# Substitutions in a nanobody against a Sulfuracidifex UPF0033 protein

The target, a UPF0033 domain-containing protein from Sulfuracidifex: MRSEVNLVGLCCSVPQLIVYSKVKKMKDNDVLEVVVERGSSQEQDVVMVIKKFGIDLVYSDEGDLRRYVIELPKARPRGLP

The starting nanobody, numbered sequentially: EVQLVESGGGLVQPGGSLRLSCAASGGTISDLLVGWFRQAPGKEREFVAAIDDFNGWRAYADSVKGRFTISADNSKNTAYLQMNSLKPEDTAVYYCAKVEGDKITDWGQGTLVTVSS

In silico complex, binder last:
Amino acid sequence: MRSEVNLVGLCCSVPQLIVYSKVKKMKDNDVLEVVVERGSSQEQDVVMVIKKFGIDLVYSDEGDLRRYVIELPKARPRGLP
Amino acid sequence: EVQLVESGGGLVQPGGSLRLSCAASGGTISDLLVGWFRQAPGKEREFVAAIDDFNGWRAYADSVKGRFTISADNSKNTAYLQMNSLKPEDTAVYYCAKVEGDKITDWGQGTLVTVSS
């Protein structure tokens, strides 16, 4: 299943909580797209979560926005379903 | 069905400390992503801290980093929020809740923390 979350305008580690919680619930073949402002604290939060789960950093730029594409690795690190 | 009960609130002077508890029943605390939130009068509920003890993950709001510490004790099935260096701005009703995706459920009834000069 493919879903999107837009974190633009959020602050104060709320983006980290949202992304962590969503990734934790992902299943095989799920795709989660995360939209952030480039260079923002939201982006920093997202990158920290991606690295925590051992997920590759995959993104595309849309002007001042960056869209991260998150998919579970085939060989799962600790903490993933 | 998981139930969460907050306790430990009270009146404290600025610079003081309190420890809040979030006791779980109907589930195991380490299986949950537990968050602390707070709401001051007339304001929106805001995120404070979260823990996923099984995965060793913690997060804090910027306003509390370095002052608050979230932890869990599986033997007591309880999450804790240690609040140090309290400020009047920390005055609020504090809630714990289960976080699932972008959904927050199983809210406790809240515990009042008052920090007054």

The site is mostly helical, centred on target residues V14 to K25, with S13 and K52 nearby. All structures and binding changes here are computed, and none has been confirmed by measurement. Substitutions are always in the nanobody, and each variant is compared with the parent sequence, the best design so far.

## E100D+I104F

In CDR3, E100 grazes target S21 and K25, while I104 has no steady contact. What do a shorter acid and an aromatic ring do?

The variant is predicted to bind more tightly and becomes the parent sequence. D100 forms a salt bridge with target K25, and F104 packs against target L17 and I18. Either could outweigh the accompanying loss of binder D102's salt bridge to target K22.

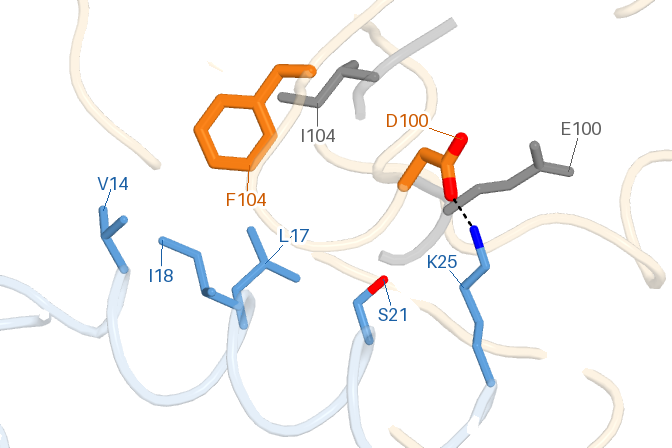
E100D+I104F near target L17, I18 and K25, with old side chains gray, new ones orange and target residues blue. Dashes in these pictures mark polar contacts in a single prediction; a bond that most other predictions lack is treated as absent in the text.

## F54R+F104I

F54 in CDR2 has no steady contact, and F104 rests on target L17 and I18. How do arginine and isoleucine compare?

The pair is predicted to weaken binding. Neither new residue engages the target steadily, so losing the ring's packing is the likelier cause.

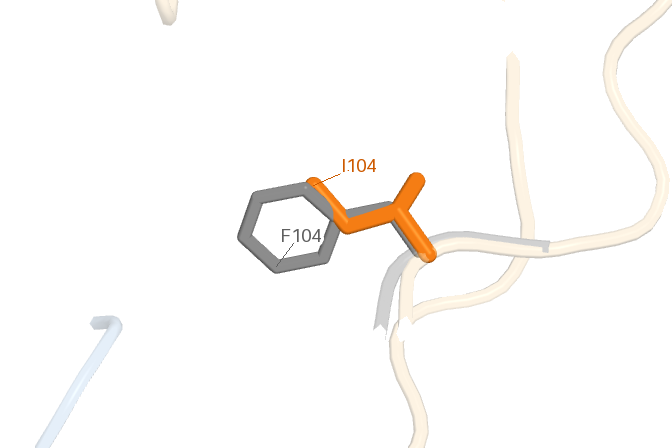
F104I, with the old binder laid onto the new pose and no target residue close enough to draw.

## V99Y

V99 in CDR3 packs against target L17. What happens with tyrosine here?

Binding is predicted to weaken sharply, and no reliable pose emerges. The ring may be too large for the space valine fills.

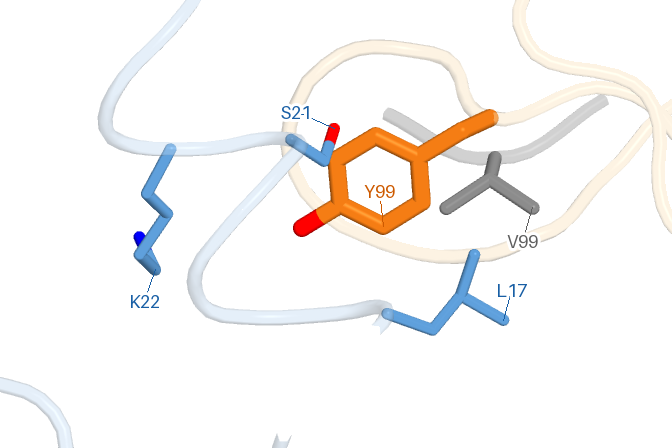
V99Y laid onto the parent's pose, near target L17, S21 and K22.

## D31G+D100V

D31 in CDR1 brushes target K24, and D100 pairs with target K25. What follows from replacing both acids?

This variant is predicted to bind far more weakly, and its placement is uncertain. Removing negative charge beside two lysines is a plausible cause, though the substitutions cannot be separated.

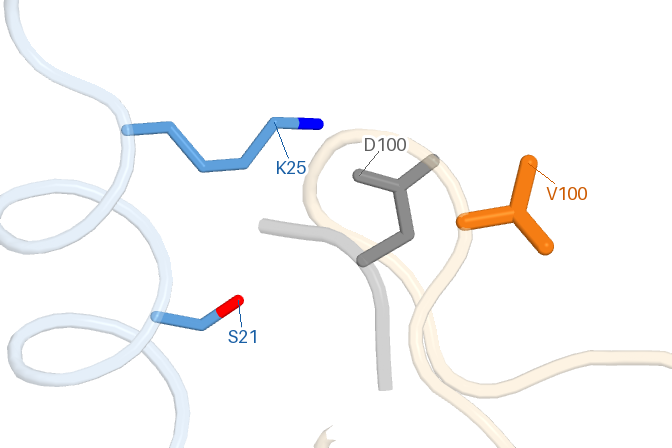
D100V laid onto the parent's pose, near target S21 and K25.

## L33R

L33 in CDR1 lies against target L17, Y20 and S21. How does arginine fare?

It is predicted to weaken binding greatly, leaving no trustworthy model of the complex. A long, positive side chain probably suits neither this largely nonpolar patch nor the lysines around it.

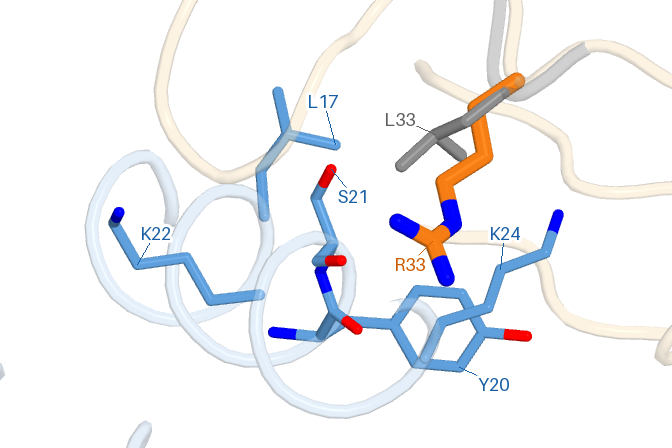
L33R laid onto the parent's pose, near target L17, Y20, S21, K22 and K24.

## F104H

F104 covers target L17 and I18. What does a smaller, more polar ring do?

The variant is predicted to bind more weakly. H104 makes no lasting contact, and new hydrogen bonds from binder N55 and W57 do not compensate. This isolated substitution suggests that phenylalanine's nonpolar face matters.

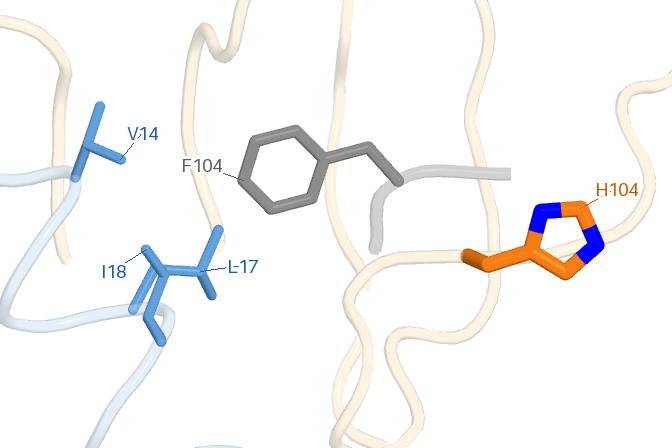
F104H beside target V14, L17 and I18.

## W57Y+F104I

W57 in CDR2 spans target Q16, L17, Y20 and K52, while F104 touches target L17 and I18. What if both shrink?

Binding is predicted to weaken greatly. Y57 gains a hydrogen bond to target Q16 but no longer reaches L17, and I104 again lacks steady contact. Uncovering target L17 at two points may explain the size of the drop.

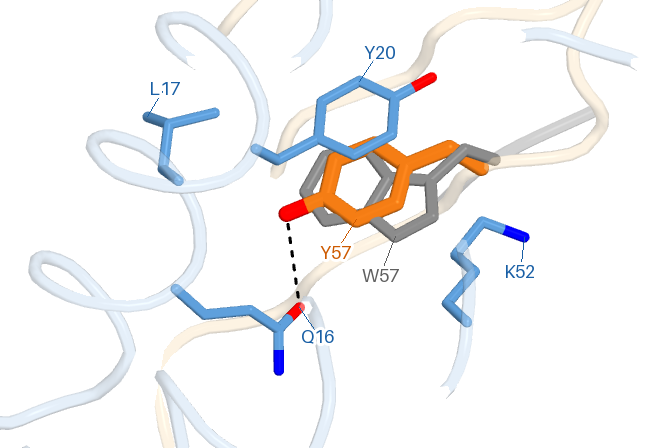
W57Y among target Q16, L17, Y20 and K52.

## L33I+F54S

L33 contacts target L17, Y20 and S21, whereas F54 has no steady partner. How do isoleucine and serine perform?

Together they are predicted to strengthen binding, and both enter the parent sequence. I33 keeps target Y20 and S21 but releases L17. S54 hydrogen-bonds to target K24, and binder N55 to target Y20. These polar contacts may account for the gain, although neither substitution is tested alone.

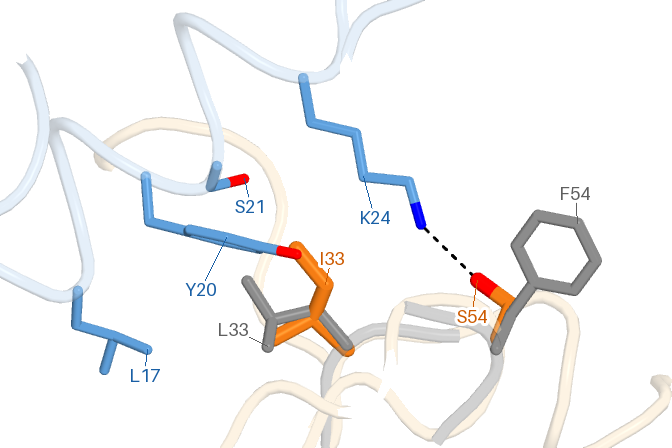
L33I+F54S near target L17, Y20, S21 and K24.

## D52S+G101F

Binder D52 in CDR2 packs against target Y20 and K24, with a hydrogen bond to the first and a salt bridge to the second. G101 in CDR3 makes a backbone hydrogen bond to target S21. What do serine and phenylalanine bring?

The variant is predicted to bind much more weakly and has no dependable pose. The missing charge, the added bulk or both could be responsible.

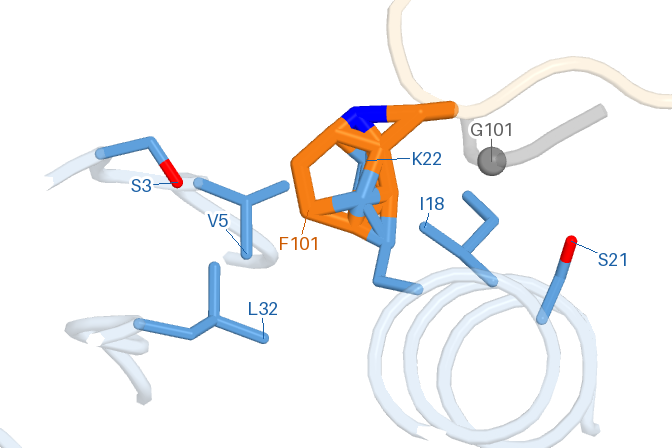
G101F with target residues including I18, S21 and K22.

## D52G

Binder D52 engages target Y20 and K24. What happens when only this side chain is removed?

The substitution is predicted to weaken binding severely. G52 has no steady contact, and binder S54 and F104 lose their hold on target K24 and L17, respectively. Binder D53 picks up a salt bridge to K24, but a neighbouring charge apparently cannot replace everything D52 does.

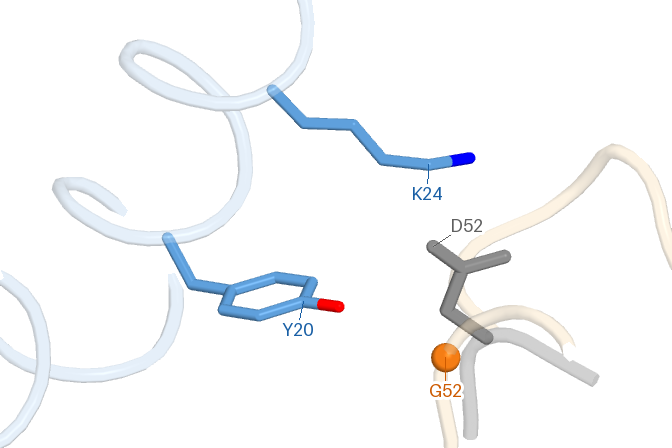
D52G beside target Y20 and K24.

## F104L

In the current parent sequence, F104 meets target V14 and L17. How does leucine compare?

This variant is predicted to bind more weakly. Like isoleucine and histidine, leucine makes no steady contact, suggesting that the position needs phenylalanine's reach as well as its nonpolar character.

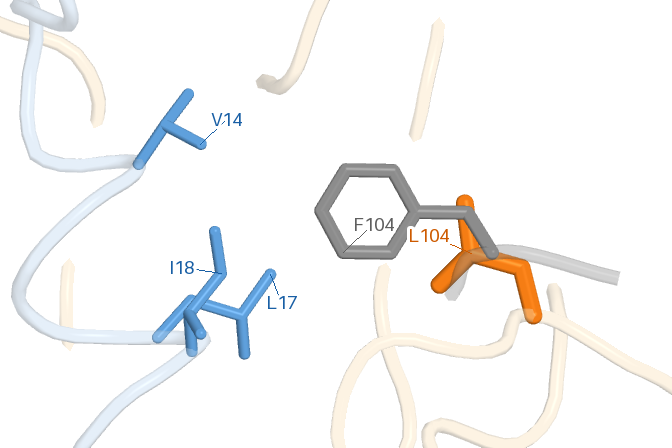
F104L beside target V14, L17 and I18.

## S54W+G101L

S54 hydrogen-bonds to target K24, and the G101 backbone to target S21. What do two large nonpolar residues change?

They are predicted to weaken binding. W54 packs on target K24 and L101 on target I18 and S21, but both hydrogen bonds disappear. Binder D102 and F104 also lose packing, so added bulk may displace CDR3.

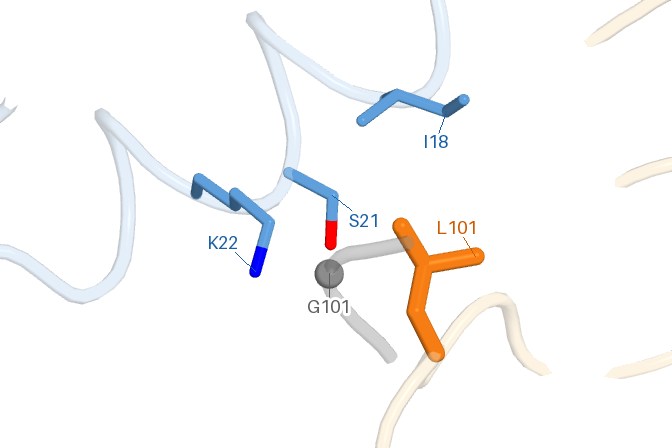
G101L near target I18, S21 and K22.

## I33V+D102T

I33 touches target Y20 and S21, and D102 in CDR3 lies against target I18 and K22. How do valine and threonine fare?

Binding is predicted to weaken markedly, with no convincing pose. Reduced packing at 33 or lost charge near target K22 could contribute.

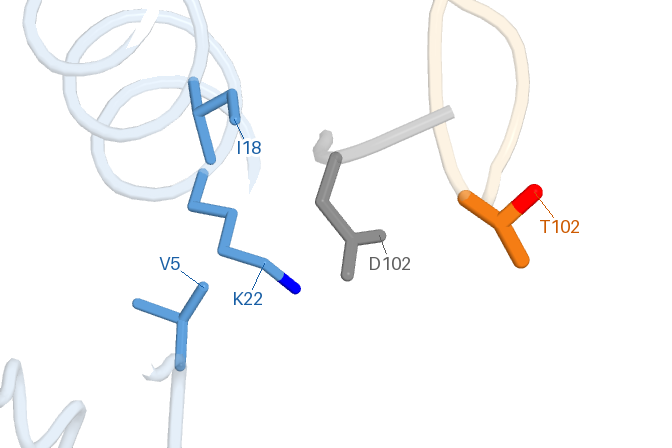
D102T laid onto the parent's pose, near target V5, I18 and K22.

## G101N

G101 reaches target S21 through its backbone. What does a polar side chain do here?

The variant is predicted to bind more weakly. N101 keeps the hydrogen bond and adds packing against target K22, so the contacts do not explain the result. The loop may prefer a shape that glycine adopts most easily.

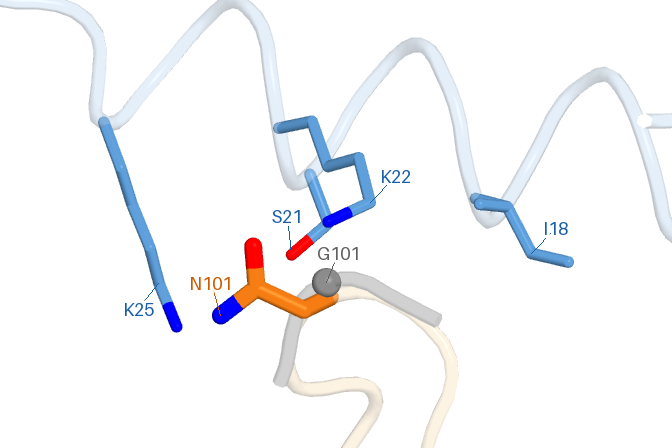
G101N near target I18, S21, K22 and K25.

## A59V

A59 in CDR2 only skims target Q16. What is the effect of valine?

The substitution is predicted to strengthen binding and joins the parent sequence. V59 packs against target Q16, probably filling a small gap that alanine leaves.

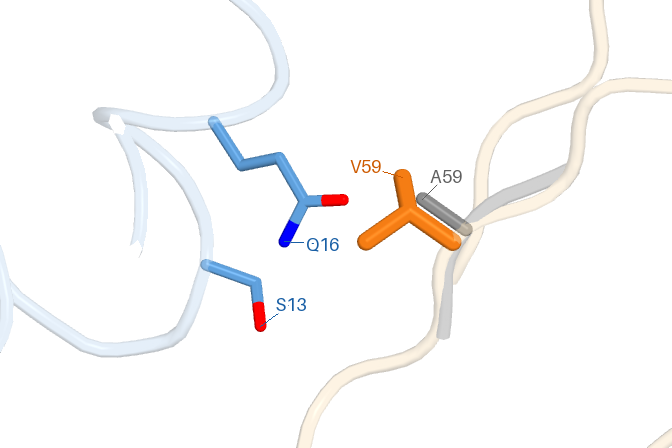
A59V beside target S13 and Q16.

## D52R+D100S

Binder D52 and D100 form salt bridges with target K24 and K25, respectively. What happens with arginine and serine?

The variant is predicted to bind far more weakly and cannot be placed reliably. Both acids are gone, and R52 may also repel target K24.

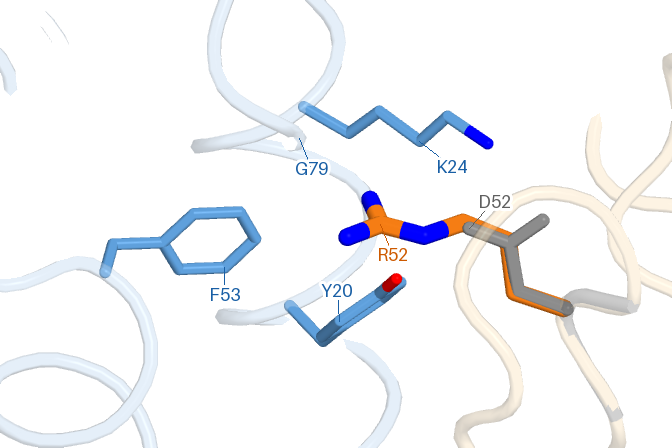
D52R laid onto the parent's pose, near target Y20, K24, F53 and G79.

## S54W+D102M

S54 hydrogen-bonds to target K24, while D102 packs on target I18 and K22. How do tryptophan and methionine perform?

The pair is predicted to weaken binding greatly, and the pose is unresolved. S54W retains a pose when paired with G101L, which casts suspicion on D102M without isolating it.

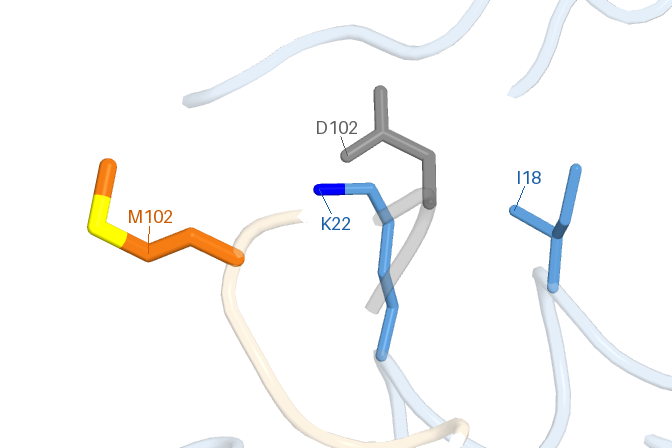
D102M laid onto the parent's pose, near target I18 and K22.

## What the predictions favor

The best design carries L33I+F54S+A59V+E100D+I104F. It has a confidently modelled interface and is predicted to bind much more tightly than the starting nanobody.

Its sequence: EVQLVESGGGLVQPGGSLRLSCAASGGTISDLIVGWFRQAPGKEREFVAAIDDSNGWRVYADSVKGRFTISADNSKNTAYLQMNSLKPEDTAVYYCAKVDGDKFTDWGQGTLVTVSS

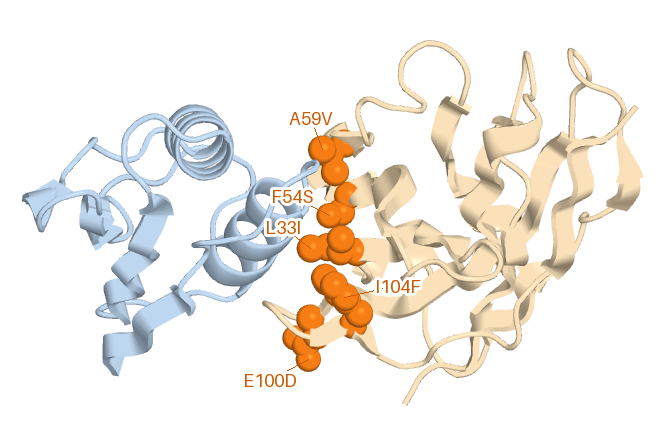
The final complex, with the target pale blue, the binder pale orange and side chains that differ from the start as orange spheres.

The predictions favor nonpolar cover for target L17, supplied by binder F47, A50, W57, V99 and F104. Phenylalanine is the preferred residue tried at 104, and valine outperforms tyrosine at 99. Binder I33 packs on target Y20 and S21, and V59 on target Q16.

Around this core, the target's lysines appear to want short acidic or polar partners: binder D52 and S54 for K24, D100 for K25 and D102 near K22. The case is clearest for D52, since the others change only in pairs. Binder N55 hydrogen-bonds to target Y20, while Y60 and G101 make backbone hydrogen bonds to target S13 and S21.

The predictions argue against arginine at binder position 33, a large ring at 99, any of the side chains tried at 101, smaller residues at 104, and removing the acids that face the lysines.